Target, antibiotic biosynthesis monooxygenase from Actinomycetes: MSVVVVATLTPQPGKLQQILDAFALVAPKVHDEPGCELYAAHRSANHVVIIERWSEAADLAAHAAGTPMTQLNALLRGLQSEPTDVTVLENVPFGDPLKGTIQ

Starting nanobody, numbered sequentially along the chain: EVQLVESGGGLVQAGESLRLSCAASGSISNFFAVGWYRQPPGKQREGVAAIFIDDFPEYAESVKGRFAISKANAKNTVYLQMNSLRPEDTAVYYCKVIRQSQNYWGQGTQVTVSS

Here is the predicted structure of the unmutated complex.
């Protein structure tokens, strides 16, 4: 069963670009991890949001303990004003199978 | 279904300590994350402390060095030790647990710090 994750990072003042730079370095490595179906960075004025899809819960667990995430955590030290907010989700596709599923 | 019950809140003076507890009514083995959030009066809820699956604790900058999160897996309980409390720590504190792709929240406990 695939798992969707929404991770929200709240930068300290002036640190949003440094968080984005960390993801630019690490995201290609995450894309190569087993079971990674989506790992996509988004931004607003005040947040960086990563939307993820993993083929199963075990793949997400391996990612969380994996080398790319360890590198990311090191790059993010001192850049966030609060802990990363994580919510896990199961997609409930309605309507069109492509438009009702995260791409 | 996991139910979470926070306890340990109350009224204290600035500089004092409190320890919050979050007791789960069911098993929380194999949690993905556990954490504490707070909602100050008239403000949005904010993250305070969390432990993710790697067992490394993370803290909001405003509480680093004063607050400590811990868990006792055998007791299905998460703790937040709050030292050197300040009036700006006044908030309703909520426990959050993520287990098996589900998110669980407690009902909250009030902490009030007077100057």
């Amino acid at each position: 069963m695939s798992v969707v994750v929404v991770a929200t990072l709240t930068p300290q003042p002036g640190k949003l670009q440094q968080i984005l730079d960390a993801f630019a370095l690490v995201a290609p490595k995450v894309h190569d991890e087993p079971g990674c179906e989506l790992y996509a960075a988004h931004r607003s004025a005040n947040h960086v949001v990563i939307i993820e899809r993993w083929s199963e819960a075990a793949d997400l667990a391996a990612h969380a303990a994996g080398t790319p995430m360890t590198q990311l955590n090191a790059l993010l030290r001192g850049l966030q004003s609060e802990p990363t907010d994580v919510t896990v989700l199961e997609n409930v596709p309605f309507g069109d199978p492509l438009k009702g599923t995260i791409q | 279904e996991v139910q979470l019950v926070e306890s340990g809140g109350g009224l204290v003076q600035a500089g004092e300590s409190l320890r919050l507890s979050c007791a789960a009514s069911g098993s929380i083995s194999n949690f993905f994350a556990v954490g504490w959030y707070r909602q100050p009066p008239g403000k949005q809820r904010e993250g305070v402390a969390a432990i993710f699956i790697d067992d490394f604790p993370e803290y909001a900058e405003s509480v680093k060095g004063r607050f400590a999160i811990s868990k006792a897996n055998a007791k299905n309980t998460v703790y937040l030790q709050m030292n050197s409390l300040r009036p700006e720590d006044t908030a309703v504190y909520y426990c959050k647990v993520i287990r098996q792709s589900q998110n669980y929240w407690g009902q909250g406990t009030q902490v009030t710090v007077s100057s």

All structures and binding outcomes here are computational predictions, and none has been measured.

## Trial 1: F52→G, S101→Y

The binder swaps F52→G in CDR2 and S101→Y in CDR3 come out behind the starting design in the prediction. S101 only grazes target V3 and V88, whereas tyrosine packs against target A57, L60 and V88 and hydrogen bonds to the A57 backbone. Binder K96 also gains a salt bridge to target D85. Glycine, however, gives up F52's packing on target T84 and V86, which may outweigh these additions. The starting design remains the incumbent.

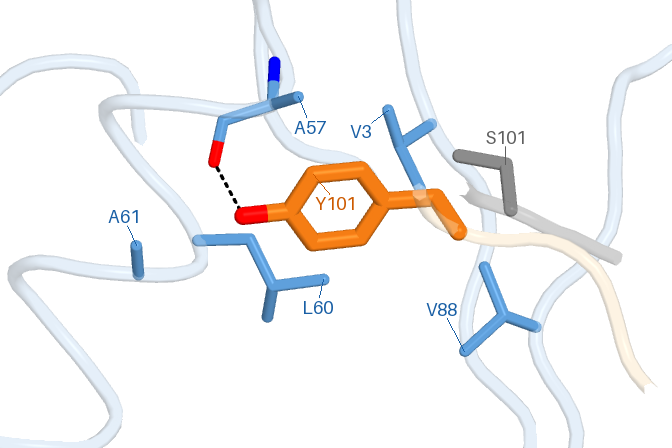
S101→Y near target V3, A57, L60 and V88, with the old side chain gray, the new one orange and target residues blue. These views use one predicted model apiece and draw its polar contacts as dashes; the text goes by what most predictions agree on, which may be fewer bonds.

## Trial 2: F52→Y, S101→Y

Pairing F52→Y with S101→Y is disfavored by the calculation. The binder adopts a different pose, with Y52 against target P83 instead of T84 and V86, and Y101 against target L60, A64, V86 and V88. Both losses so far share Y101, so the bulky ring could itself be a liability, but neither trial isolates it.

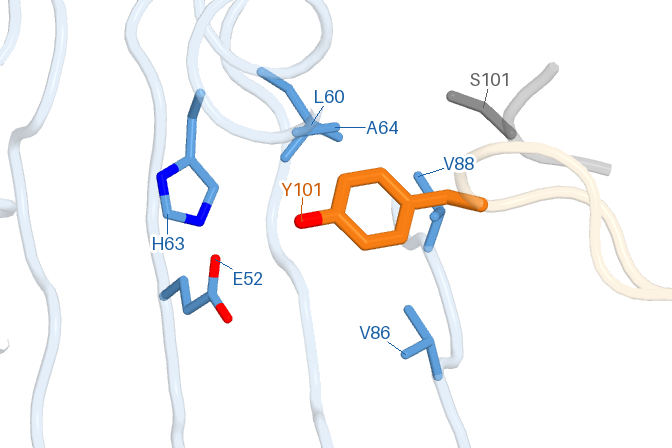
S101→Y near target L60, A64, V86 and V88, with the old binder laid onto the new pose.

## Trial 3: F32→M, K96→M

F32→M in CDR1 and K96→M in CDR3 give a large predicted loss. In the incumbent, F32 rests on target helix residues L60 and A64, and K96 hydrogen bonds to the backbone of target V86. A methionine side chain cannot donate that bond, which is a plausible cause. The variant cannot be placed reliably, so its own contacts are unknown.

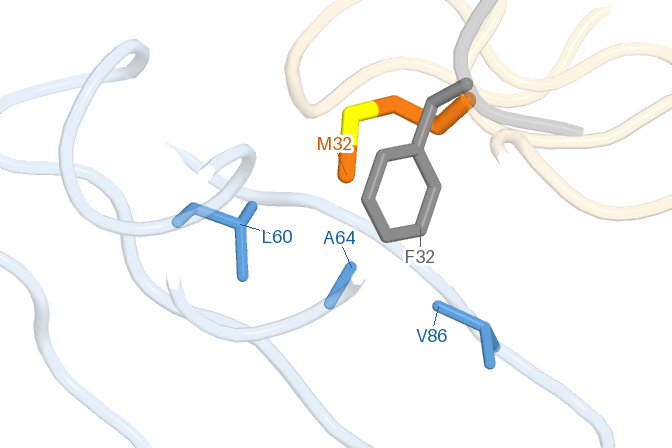
F32→M near target L60, A64 and V86, with the variant laid onto the earlier pose.

## Trial 4: F32→L, F56→N

With F32→L and the CDR2 swap F56→N, predicted binding is improved. Leucine keeps the contact with target L60 and gives up A64, while binder I53 gains packing on target A65. A smaller hydrophobic side chain may let the loops settle better against this helix. Position 56 has no consistent target contact before or after, so contacts do not explain any contribution it makes. Both swaps carry forward in the new incumbent.

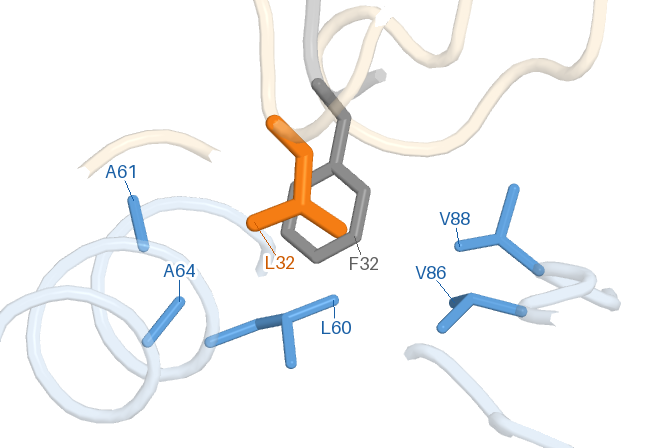
F32→L beside target L60, A61, A64, V86 and V88.

## Trial 5: A50→W, D54→N

The CDR2 pair A50→W and D54→N is computed to be unfavorable. Tryptophan packs against target P83, as alanine already does. N54 rests on target A65, where D54 only brushes target N73, and binder F52 shifts from target T84 to V86. The large indole may displace F52 without finding a new partner of its own.

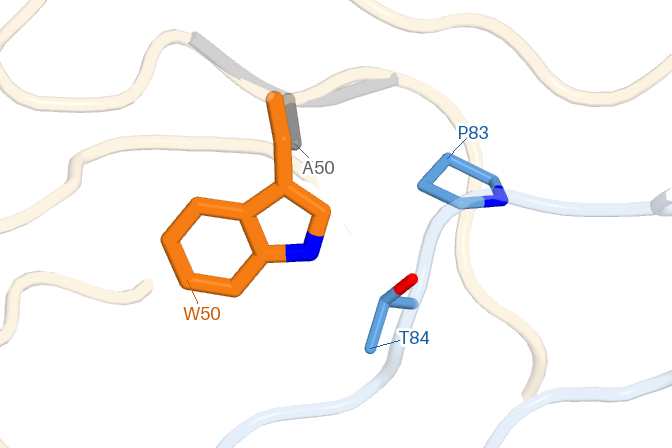
A50→W beside target P83 and T84.

## Trial 6: L32→H, I53→V

L32→H with I53→V falls far behind the incumbent in the prediction. The original side chains cover a nonpolar stretch of target helix, L32 at L60 and I53 at A64 and A65. Histidine is more polar and valine shorter, so either could weaken that coverage, though there is no dependable pose to inspect.

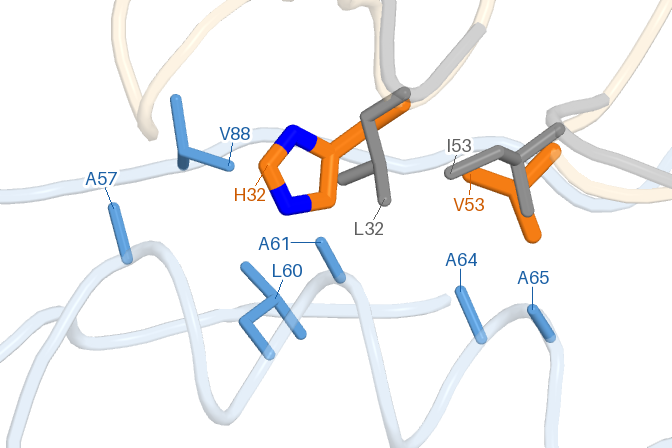
L32→H and I53→V near target L60, A64 and A65, with the variant laid onto the earlier pose.

## Trial 7: I98→T, N103→Q

In CDR3, I98→T and N103→Q leave predicted binding essentially unchanged. Threonine trades I98's packing on target V86 and V88 for a hydrogen bond to the V86 backbone. Glutamine preserves N103's bond to the target V88 backbone and leans on T87 instead of V88.

Elsewhere, binder K96 gains a salt bridge to target D85, binder Q100 reaches target A57 and A61, and binder S101 leaves target V3. The exchanges appear to cancel, and neither swap is kept.

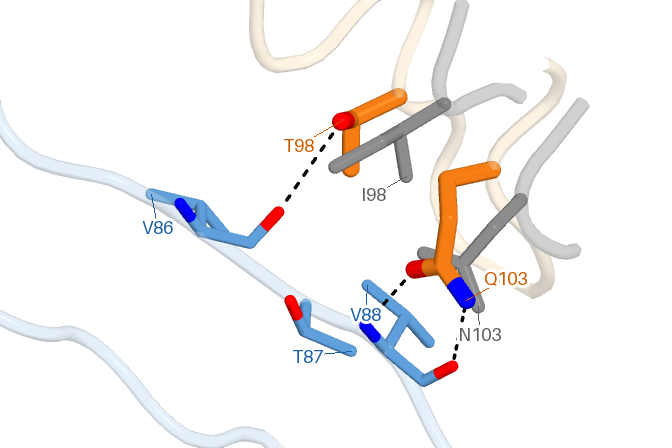
I98→T and N103→Q along target V86, T87 and V88.

## Trial 8: F52→P, I53→D

The adjacent swaps F52→P and I53→D are strongly disfavored by the calculation. Proline loses F52's contact with target T84 and may distort CDR2. Aspartate keeps target A64 but loses A65, and a charge beside these nonpolar residues is probably costly. New packing of binder L32 on target A61 does not make up the difference.

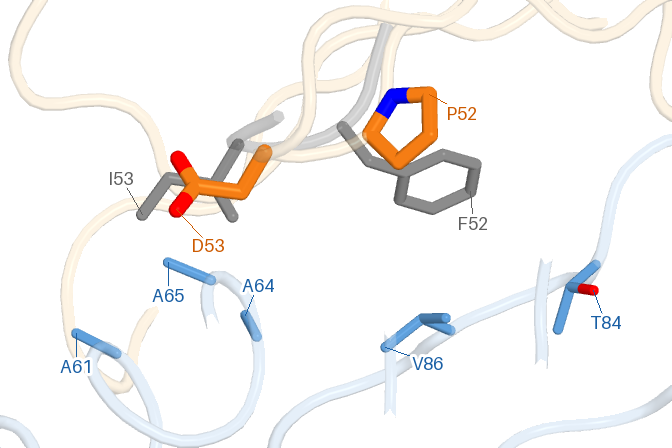
F52→P and I53→D near target A64, A65, T84 and V86.

## Trial 9: F52→D, N103→F

Predicted binding is sharply reduced by F52→D with N103→F. Aspartate replaces the ring lying against target T84 with a charge. Phenylalanine lacks the amide that suits N103 to hydrogen bonding with the target V88 backbone. Either could matter, but the variant's placement is too uncertain to tell.

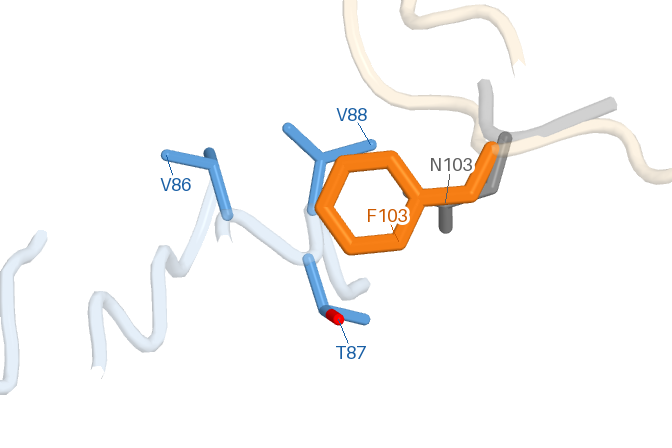
N103→F near target V86, T87 and V88, with the variant laid onto the earlier pose.

## Trial 10: D54→N, Y59→L

D54→N and Y59→L, both in CDR2, give a predicted gain. Position 54 goes from a glancing contact with target N73 to packing on A65, and neighboring binder D55 now hydrogen bonds to and packs against N73. Removing one of the adjacent negative charges may free the other to engage the target's amide. Position 59 only skims target P83 with either side chain.

The contacts point toward N54, which would implicate W50 in trial 5, but N54 is not tested alone. This variant becomes the incumbent.

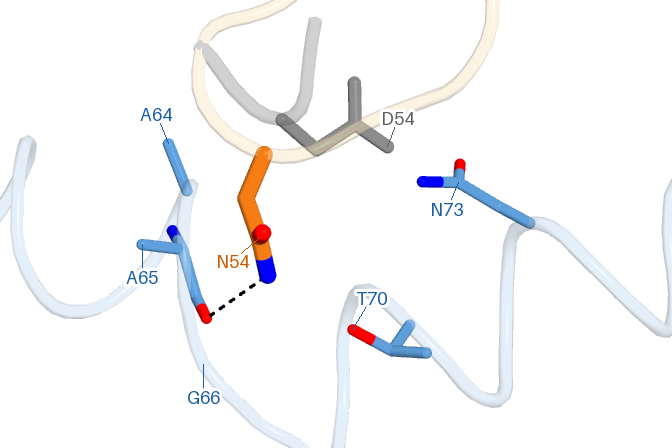
D54→N near target A64, A65, T70 and N73.

## Trial 11: D55→G, L59→Y

D55→G with the reversal L59→Y comes out about level in the prediction. Glycine loses the hydrogen bond and packing at target N73, while binder N54 gains a hydrogen bond to target T70 that may compensate. Y59 makes only marginal contact with target E82 and P83. The incumbent stays.

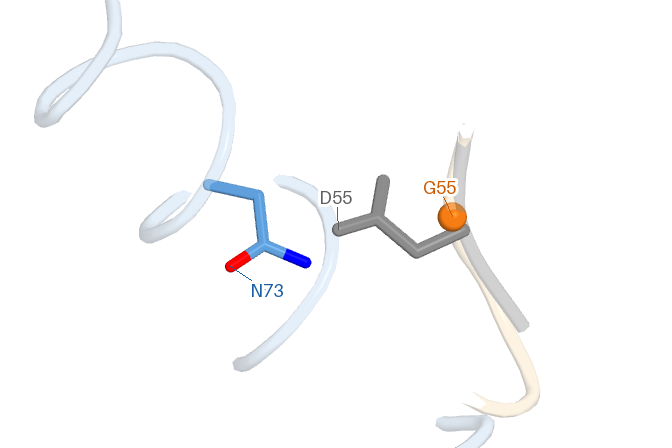
D55→G beside target N73.

## Trial 12: A33→R, L59→Y

Combining the CDR1 swap A33→R with L59→Y makes little computed difference. A33 has no lasting target contact, whereas arginine hydrogen bonds to the target T84 backbone and lies against V86. Binder E58 also bonds to the T84 backbone, and binder K96 to target T87.

In exchange, binder F52 moves from target T84 to M69, and binder D55 loses its packing on target N73. Y59 stays at the fringe of target P83. The interface seems rearranged without net benefit, and the swaps are dropped.

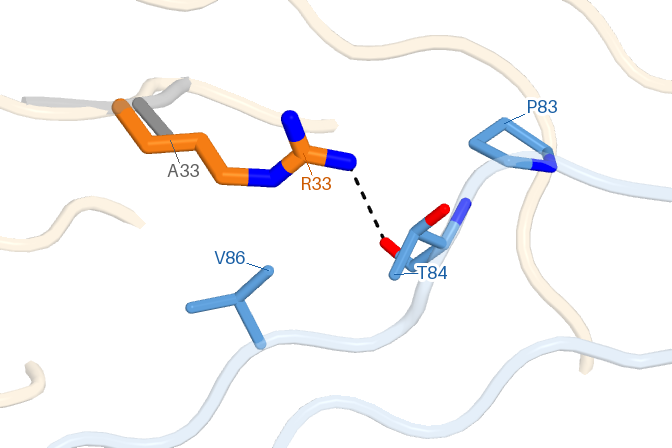
A33→R beside target P83, T84 and V86.

## Trial 13: L59→Y, K96→Q

L59→Y with K96→Q is computed to be highly unfavorable. No reliable pose emerges. Since Y59 is tolerated in trials 11 and 12, suspicion falls on the loss of K96. Glutamine is shorter and neutral, so it may miss the target V86 backbone, and it offers no countercharge to nearby target D85. The loss with methionine in trial 3 fits this reading.

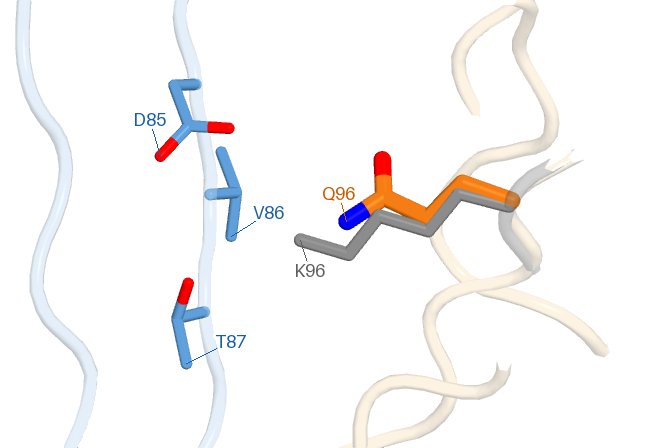
K96→Q near target D85, V86 and T87, with the variant laid onto the earlier pose.

## Trial 14: D55→L, S101→L

A predicted loss follows D55→L and S101→L. L55 cannot keep aspartate's hydrogen bond to target N73 and only brushes target A64, M69, T70 and N73. L101 retains serine's contact with target V3 and adds A57. Trial 11 loses the N73 bond without net cost, so poorly accommodated bulk or the lack of a replacement bond may be the problem here.

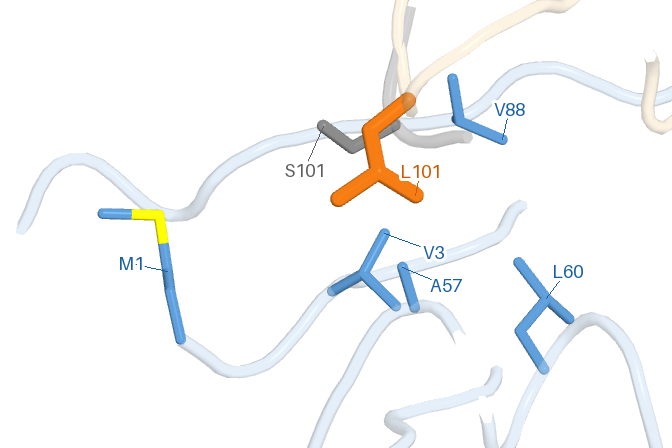
S101→L near target V3, A57, L60 and V88.

## Trial 15: A33→R, Q102→T

With A33→R and the CDR3 swap Q102→T, predicted binding is about the same. Arginine again packs against target V86, and both it and binder E58 bond to the target T84 backbone. Binder F52 again leaves target T84 for M69, binder A50 loses target P83, and binder D55 loses its bond to target N73. Position 102 hardly reaches target V88 in either form. Gains and losses seem to balance, and the incumbent holds.

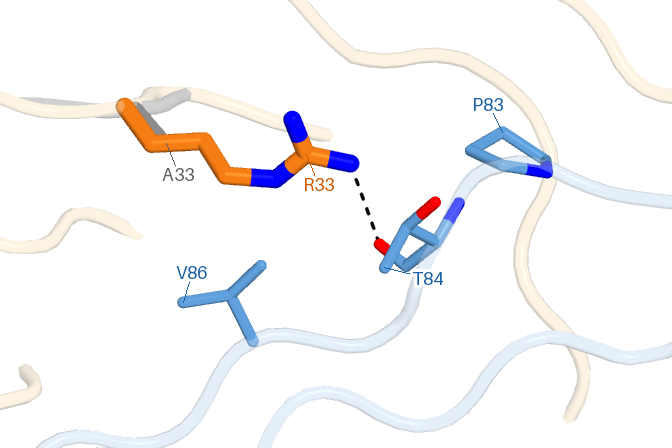
A33→R near target P83, T84 and V86.

## Trial 16: L32→Q, I53→Q

L32→Q and I53→Q come out far behind in the prediction. In the incumbent, L32 sits on target L60 and A61, and I53 on target A64. Those target side chains offer glutamine no hydrogen bonding partner. The variant has no trustworthy pose, but the result agrees with trial 6 in suggesting that this helix prefers hydrophobic partners.

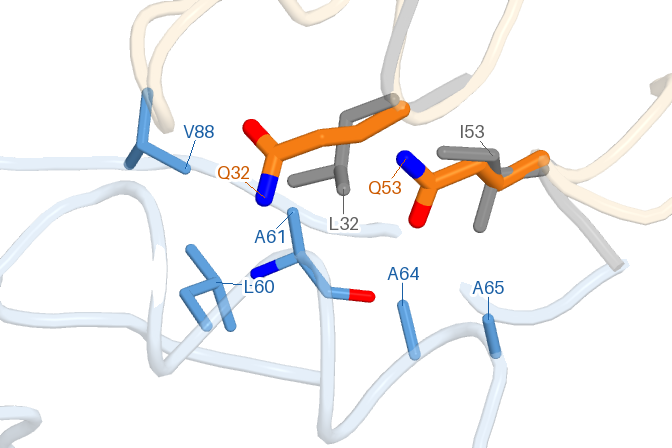
L32→Q and I53→Q near target L60, A61 and A64, with the variant laid onto the earlier pose.

## Trial 17: L32→D, N56→L

L32→D with N56→L produces a large predicted loss. Aspartate gives up leucine's packing on target L60 and A61 and finds no stable replacement. Position 56 only grazes target R77 either way, so the charge beside the nonpolar helix is the likelier cause.

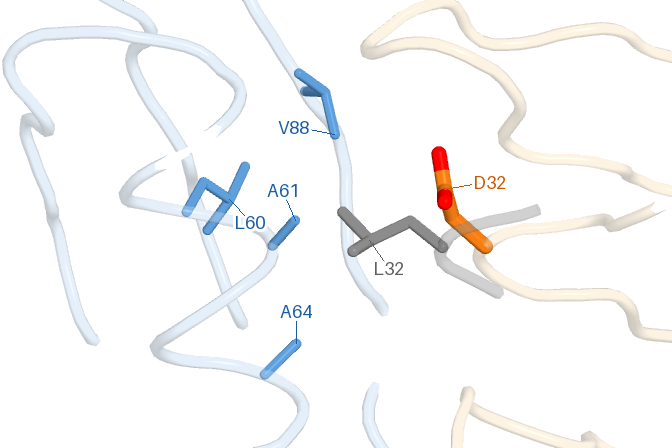
L32→D near target L60, A61, A64 and V88.

## Final design

The best design is the incumbent from trial 10, carrying F32→L, D54→N, F56→N and Y59→L. It comes out far ahead of the start in the prediction, and its interface is modelled with confidence.

Final sequence: EVQLVESGGGLVQAGESLRLSCAASGSISNFLAVGWYRQPPGKQREGVAAIFINDNPELAESVKGRFAISKANAKNTVYLQMNSLRPEDTAVYYCKVIRQSQNYWGQGTQVTVSS

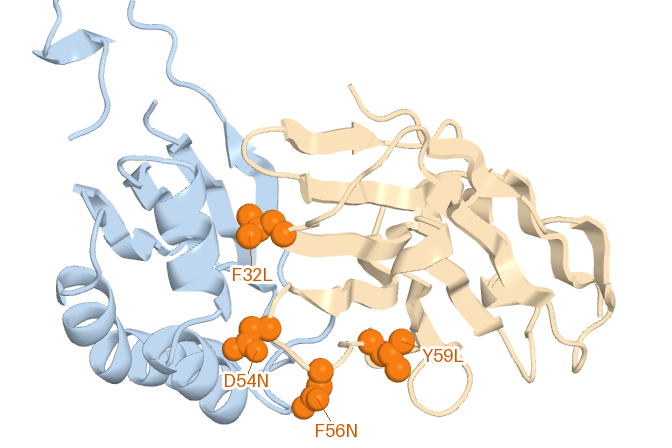
The whole final complex, with the target pale blue, the binder pale orange and side chains that differ from the start as orange spheres.

## What this target wants

Against the target helix bearing L60, A61 and A64, the predictions favor aliphatic binder side chains, leucine at 32 and isoleucine at 53. Every variant with a polar or charged residue at either position fares much worse, although each carries a second swap. Nearby, neutral binder N54 meets target A65, and binder D55 bonds to target N73, though that bond appears replaceable.

Along the target strand from D85 to V88, the predictions favor hydrogen bond donors that reach the backbone: lysine at binder 96 and an amide at 103. Binder I98 adds packing, with threonine tolerated alongside Q103. On the adjoining target loop, phenylalanine at binder 52 is preferred, since all variants replacing it lose ground. Binder framework residues Y37, G47 and E61 hydrogen bond to target D85, E82 and S81, respectively, but their importance is untested.

The calculations argue against removing K96 or F52, adding polarity at 32 or 53, and, less certainly, adding bulk at 50 or 101. Extra contacts alone, such as those of binder R33, do not ensure a predicted gain.